# Shaping a minibinder against Tabinhibitin 3

The target is Tabinhibitin 3 from Tabanus yao.

Target sequence: VDYCRLSCPEGRDHVGCRNAGFGAHCGSNPQTPKLHQEHIKMVLQKTNWLRGVVAEGSFCYPKAARMPVLVWDDDLANLASLHTKGCVTETNKCRSTERFHSPGQSSYEISGDTLPSAMDILNFALRDWYLQKDNLTRKDIGSYPAGEDKGLKNMANLISDKVTAIGCGLTHWEEGKLKRALFTCNFSSSNVPGHPIYQRGDNFATKCAKTHPYYKSLCNSDEHIKPNNNV

Starting minibinder sequence: MEVRKLSDNTYQFRVGGFLITVTKRPDGSTKFHYRRLEDASSSSAESLRRAFDAALEAFLDLLRQ

All structures and binding outcomes described here are computed predictions, and none has been measured in an experiment.

## The binder's sheet and helix

Round 1 assesses Tyr34Trp + Asp53Glu + Glu57Tyr, whose predicted binding is weaker than that of the current lead, at this point the starting design. The edits enlarge an aromatic ring on the binder's fourth strand, lengthen one acid on its helix and replace another with a ring. Neither design can be placed reliably on the target, so contacts cannot explain the decline.

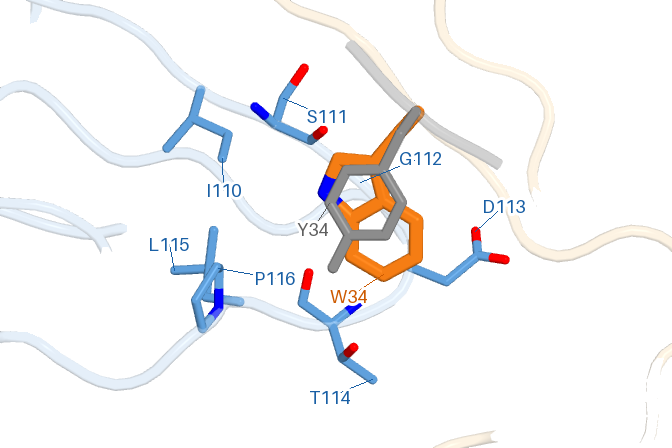
Tyr34Trp near target residues Ile110 to Pro116, with the old side chain gray, the new one orange and the target's residues blue, as in all close-ups. Only one of the repeated predictions is pictured each time, with dashes for its possible hydrogen bonds; only those that persist from model to model count as bonds in the text.

In round 2, Lys24Glu makes the modelled interaction weaker relative to the current lead. The edit turns a positive charge on the third strand into a negative one. This alters the binder's surface electrostatics, but with its position uncertain before and after, no target partner can be identified.

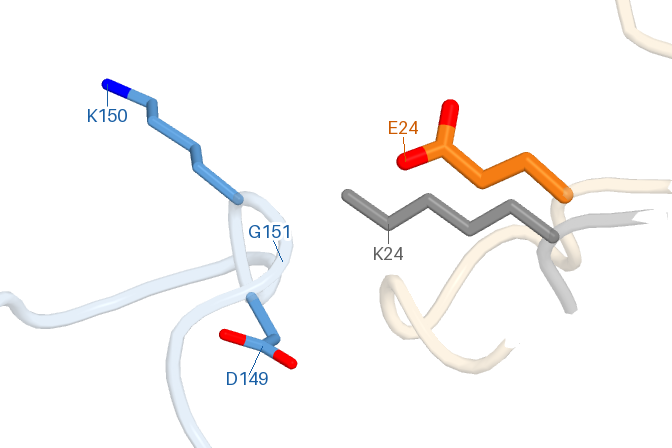
Lys24Glu with target Asp149, Lys150 and Gly151.

Carrying Thr30Ala + Phe32Met in round 3, the binder is predicted to bind much like the current lead. The fourth strand gives up a hydroxyl and exchanges a rigid ring for a flexible side chain. No dependable binding geometry emerges, and the pair is not kept.

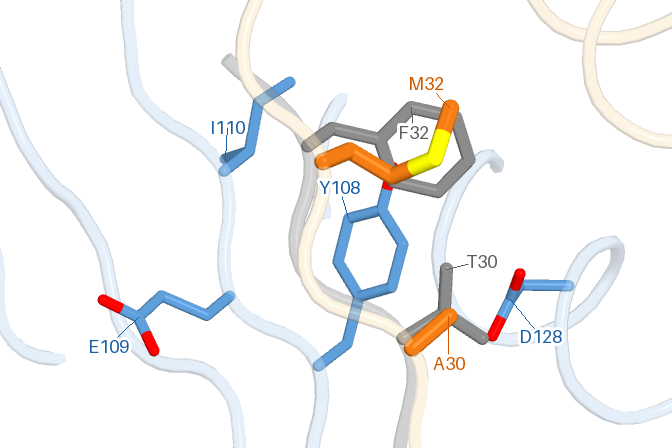
Thr30Ala + Phe32Met with target Tyr108, Glu109, Ile110 and Asp128.

The round 4 variant, Asp27Tyr, behaves in the prediction as roughly equivalent to the current lead. A binder loop trades a small acid for a large, neutral aromatic group, yet the complex remains poorly defined. The edit is set aside.

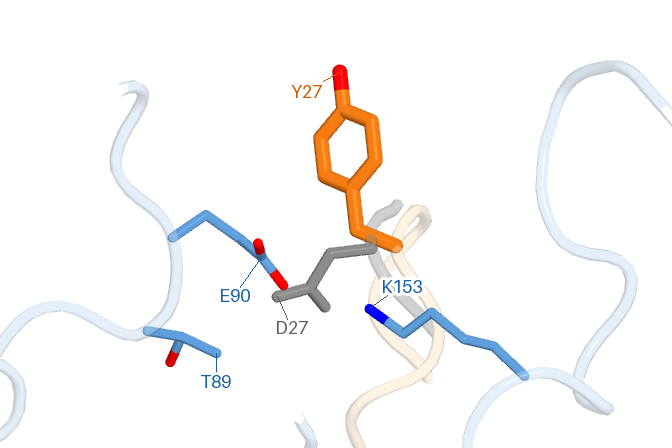
Asp27Tyr with target Thr89, Glu90 and Lys153.

Round 5 examines Ala54Glu, and its computed binding is on par with that of the current lead. Adding a negative charge at this helix position leaves the binder's placement as uncertain as before, and the alanine stays.

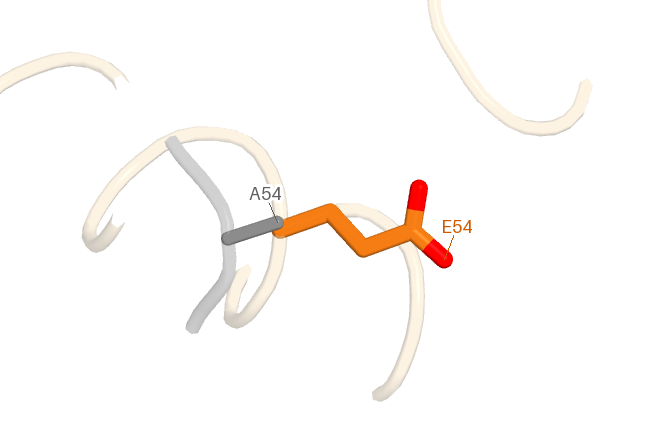
Ala54Glu, with no target residue close enough to be drawn.

Relative to the current lead, Leu56Glu in round 6 weakens the predicted interaction. A hydrophobic helix residue becomes charged, which is generally costly where a side chain is shielded from water. That may apply here, although neither design offers trustworthy contacts to confirm it.

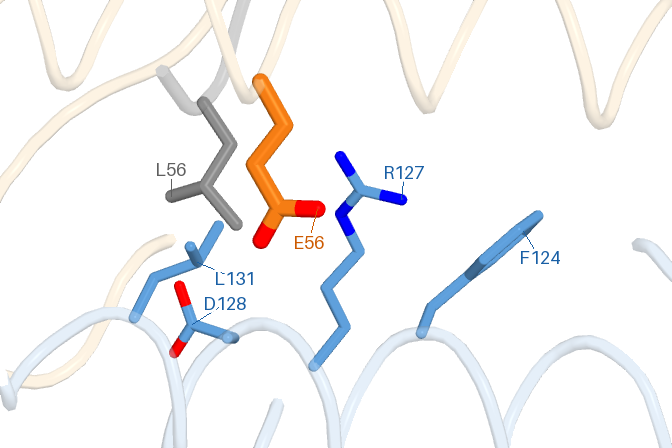
Leu56Glu with target Phe124, Arg127, Asp128 and Leu131.

With Asp27Tyr + His33Gln in round 7, the binder is expected to bind worse than the current lead. The loop tyrosine made little difference alone, so suspicion falls on the amide replacing the fourth-strand imidazole, or on the combination. The binding geometry is still unresolved and supplies no mechanism.

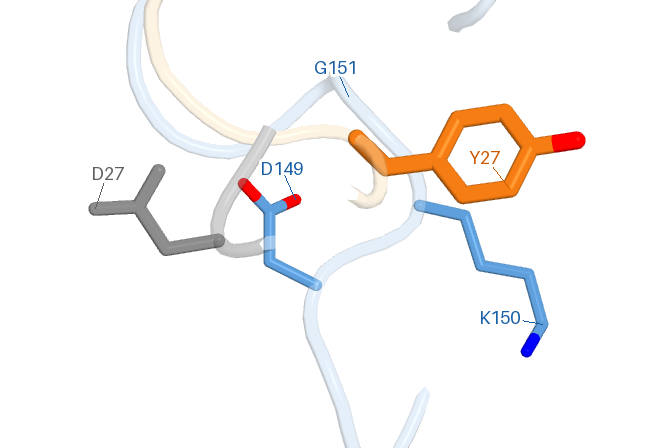
Asp27Tyr with target Asp149, Lys150 and Gly151, the old binder laid onto the new pose.

In round 8, Lys31Asp + Arg36Asn is modelled as a poorer binder than the current lead. The fourth strand loses two positive charges and gains a negative one. The effects of the edits cannot be separated, and there is no reliable complex in which to trace them.

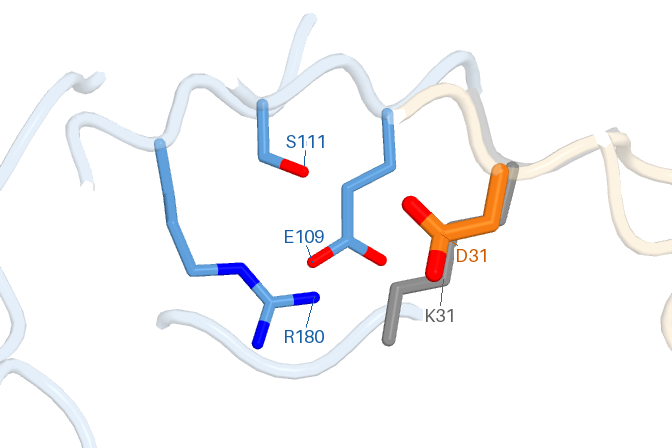
Lys31Asp with target Glu109, Ser111 and Arg180.

Round 9 assesses Leu60His, whose predicted binding is far stronger than that of the current lead. The binder now takes a well-defined position on the target. From the helix, its His60 forms hydrogen bonds to both the side chain and the backbone of target Asp128, and rests against target Leu131.

Leucine can offer a nonpolar surface, but its side chain cannot form hydrogen bonds. Histidine combines a flat ring for packing with nitrogens that make directional bonds, which plausibly suits a site where an acid lies beside a hydrophobic residue. This variant becomes the current lead.

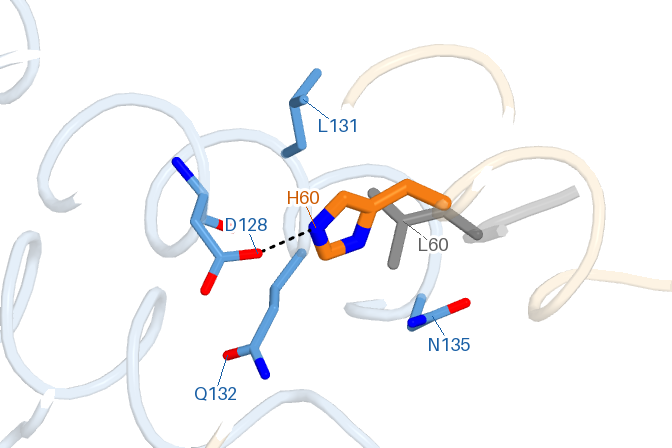
Leu60His with target Asp128, Leu131, Gln132 and Asn135.

## Around target Glu109 and Asp128

In round 10, Lys31Pro makes the computed interaction neither stronger nor weaker than that of the current lead. On the fourth strand, binder Lys31 lies close to the like charge of target Arg180, whereas the proline is uncharged and leans on target Glu109.

Neighboring contacts shift as well. Binder Tyr34 gains packing with target Ser111 and Gly112, binder His33 moves from target Ser111 to Leu178, and binder Phe32 loses its packing with target Tyr108 and Ile110. The gains and losses may cancel, and the edit is not carried forward.

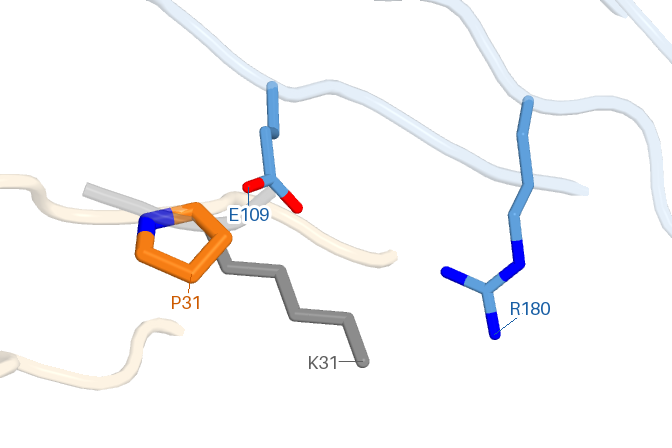
Lys31Pro with target Glu109 and Arg180.

Carrying Thr30Ala in round 11, the binder is predicted to bind slightly better than the current lead. Binder Thr30, on the fourth strand, pairs its backbone with that of target Glu109 while touching and hydrogen-bonding to target Asp128. The alanine only grazes target Glu109, but farther along the strand, binder Tyr34 settles against target Ser111 and Gly112.

A smaller side chain may let the strand sit more comfortably. The same Tyr34 contacts brought no net benefit in round 10, however, so they explain the gain incompletely. Thr30Ala joins the current lead.

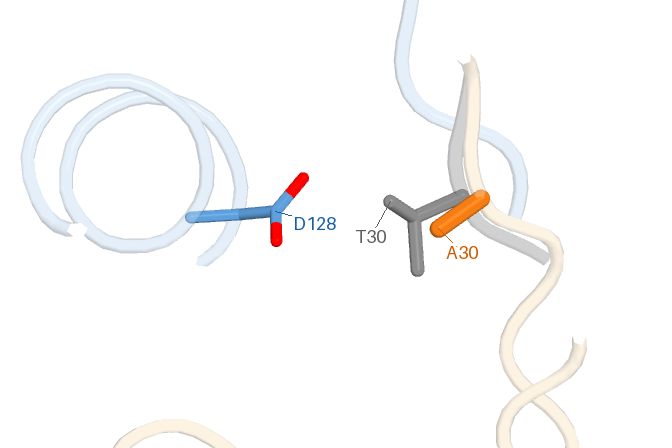
Thr30Ala with target Asp128.

The round 12 variant, His60Leu, behaves in the prediction as a far poorer binder than the current lead. Restoring leucine to the helix removes the imidazole that bonds to target Asp128 and lies against Asp128 and Leu131, and the whole complex becomes uncertain again. This mirror of round 9 supports the reading of binder His60 as an anchor, and the histidine stays.

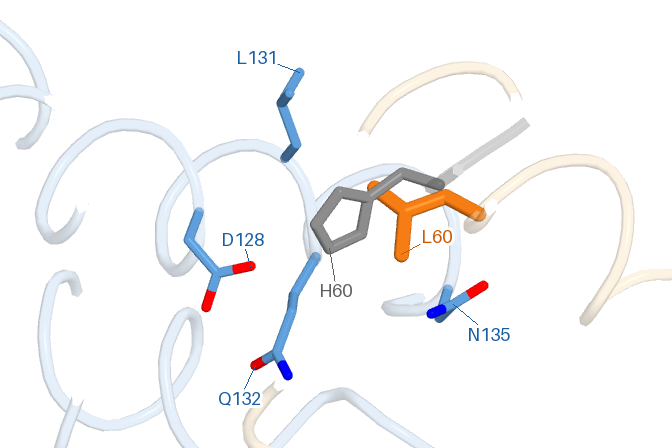
His60Leu with target Asp128, Leu131, Gln132 and Asn135.

## The facing helices

Round 13 examines Arg49His + Asp53Arg, and its modelled binding is weaker than that of the current lead. Before the edits, the binder's helix matches the target's charges: binder Arg49 forms a salt bridge with target Asp120 and lies against target Phe124, while binder Asp53 forms a salt bridge with target Arg127.

The shorter, mostly neutral histidine keeps only the contact with target Phe124, and the new arginine brings a positive charge up against target Arg127. Packing also shifts along the binder's strands and loop. Losing both salt bridges and adding a repulsion is the likely cause, although each edit's share is unknown. Neither is kept.

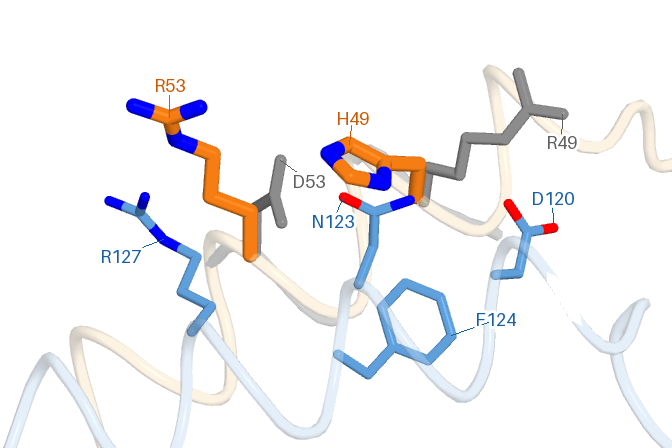
Arg49His + Asp53Arg with target Asp120, Asn123, Phe124 and Arg127.

## The paired strand, its loop and their surroundings

Relative to the current lead, Pro26Lys + Lys31Ala + Phe32Ala in round 14 strengthens the predicted interaction. In the binder's loop, Pro26 only brushes target Glu148, and the lysine does little more with target Asp149. On the fourth strand, Lys31Ala removes the positive charge near target Arg180 and leaves a faint contact with target Glu109.

Phe32Ala gives up packing with target Tyr108, Ile110 and Asp128, along with a bond to the Ser111 side chain, yet preserves the backbone pairing with target Glu109 and Ser111. Binder Leu56 also loses contact with target Asp128. Strand pairing thus seems able to do without the ring. Relief of repulsion may help, but removing the same charge with proline gave no net gain, and no single edit can take the credit. All three enter the current lead.

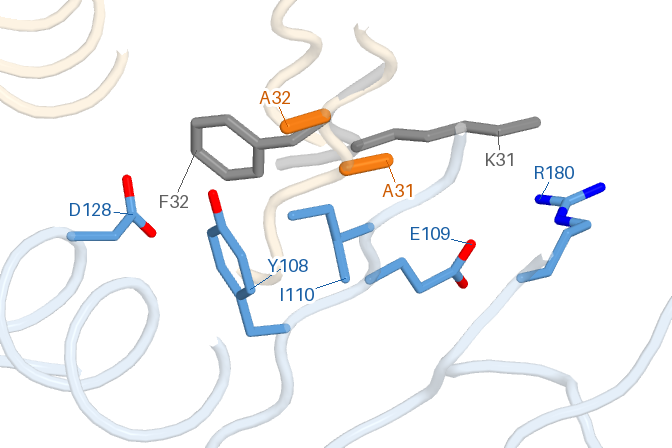
Lys31Ala + Phe32Ala with target Tyr108, Glu109, Ile110, Asp128 and Arg180.

With Asp27His + Ala45Gln + Arg64Ser in round 15, the binder is expected to bind worse than the current lead. The loop histidine removes a negative charge beside target Glu90 and retains the backbone hydrogen bond to target Lys153. On the helix, binder Gln45 bonds to target Ser117 and Asp120, where alanine scarcely reached Asp120.

Binder Ser64, however, only touches target Asp134, with which the arginine formed a salt bridge. Binder Arg49 and Asp53 also lose packing with target Asp120 and Arg127, respectively. These losses along the helix may outweigh the gains, which include further hydrogen bonds from the binder's strands. The edits are dropped.

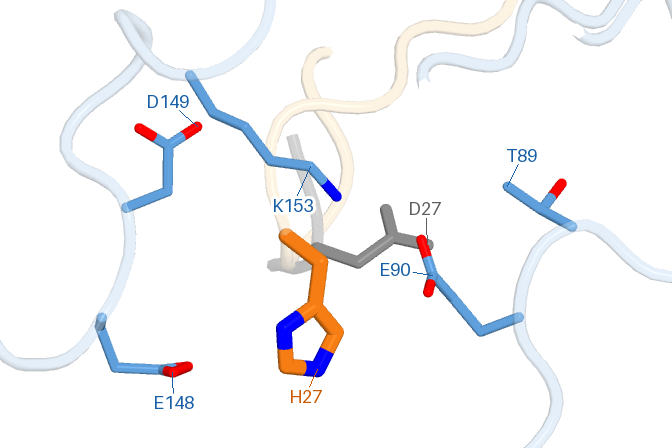
Asp27His with target Thr89, Glu90, Glu148, Asp149 and Lys153.

In round 16, Gly28Thr + Ser29Val + Asp53Glu is modelled as a far weaker binder than the current lead. At the start of the fourth strand, binder Gly28 makes a backbone hydrogen bond to target Asn154. Threonine exchanges this for bonds to target Gln132 and Asp149, while the neighboring valine presses against target Thr89, Ser107 and Tyr108, a patch the serine hardly met.

Farther along, binder His33 and Tyr34 lose their packing with target Ser111, and Tyr34 also leaves target Ile110, as the two pick up target Gly112 and Thr114, respectively. On the helix, binder Glu53 still touches target Arg127 but forms no salt bridge, despite keeping the charge. Added bulk may displace the strand, and the longer acid may fit poorly, but the contributions cannot be separated. The current lead is unchanged.

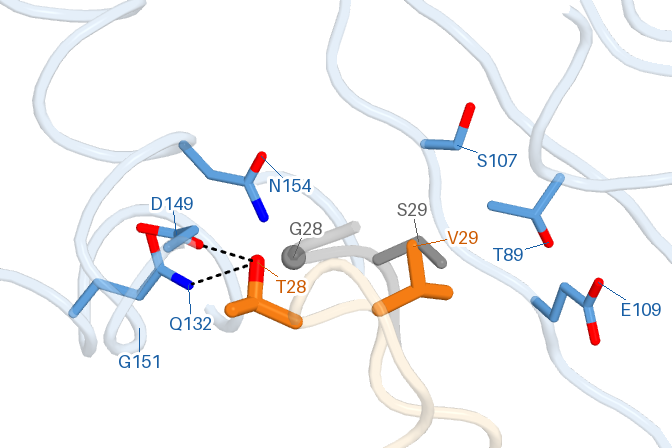
Gly28Thr + Ser29Val with target Thr89, Ser107, Gln132, Asp149, Gly151 and Asn154.

Round 17 assesses Arg25Lys + Ser42Asp, whose predicted binding is slightly stronger than that of the current lead. On the third strand, binder Arg25 forms a salt bridge with target Glu109 but also approaches the positive target Arg180. Lysine keeps the bridge, lies against the glutamate and avoids that close approach, perhaps because its charged tip is more compact. Binder position 42, in a loop, has no consistent target contact as either residue. The contacts point to the lysine, though the edits are not tested apart, and both are kept.

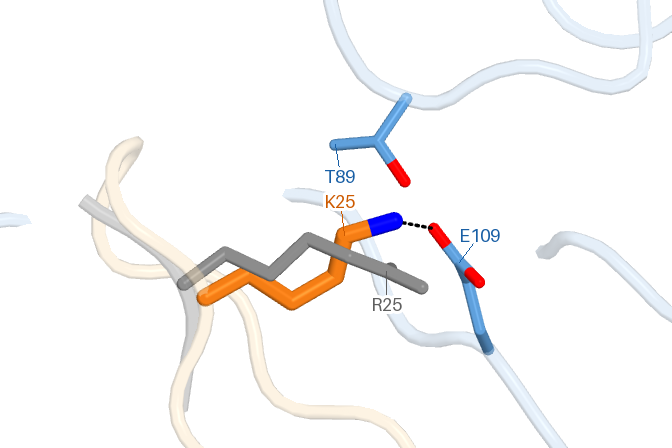
Arg25Lys with target Thr89 and Glu109.

## The interface as a whole

The best design overall is that of round 17, carrying Arg25Lys + Pro26Lys + Thr30Ala + Lys31Ala + Phe32Ala + Ser42Asp + Leu60His. It is predicted to bind far better than the starting design, and its interface is modelled with confidence.

Final sequence: MEVRKLSDNTYQFRVGGFLITVTKKKDGSAAAHYRRLEDASDSSAESLRRAFDAALEAFHDLLRQ

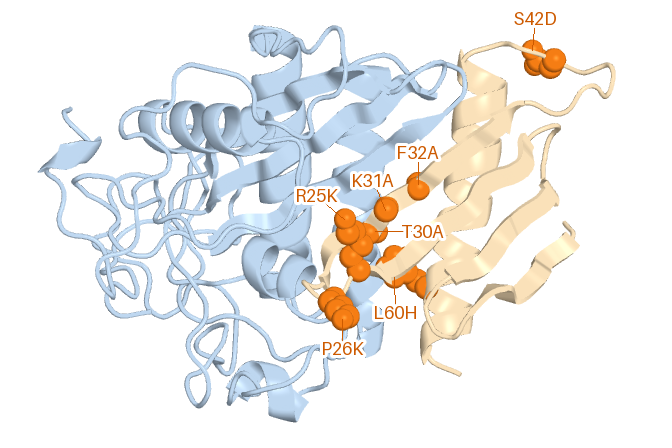
The whole final complex, with the target pale blue, the binder pale orange and the side chains that differ from the start as orange spheres.

Above all, the predictions favor histidine at binder position 60, where it can hydrogen-bond to target Asp128 and rest on Leu131. Along the same helix they favor complementary charges: binder Arg49 opposite target Asp120, binder Asp53 and Glu57 opposite target Arg127, and binder Arg64 opposite target Asp134. These positions were changed only alongside others, so their individual weights are uncertain. Binder Leu48 and Phe52, never edited, add nonpolar contact, the former with target Pro116 and the latter with target Ile110 and Phe124.

On the binder's fourth strand, the favored arrangement is backbone pairing with target Glu109 and Ser111, made in the final design by Ala30, Ala32 and Tyr34. Small side chains suit binder positions 28 to 32, while the rings of His33 and Tyr34 cover the target around Ser111 and Gly112. From the adjacent strand, binder Lys25 supplies a positive partner for target Glu109.

The predictions disfavor leucine at binder position 60, glutamate at 24 or 56 (tested only in the starting design), and combinations that break the helix salt bridges or add branched bulk at 28 and 29. They favor a polar anchor, matched charges and an uncrowded strand over simply adding contacts.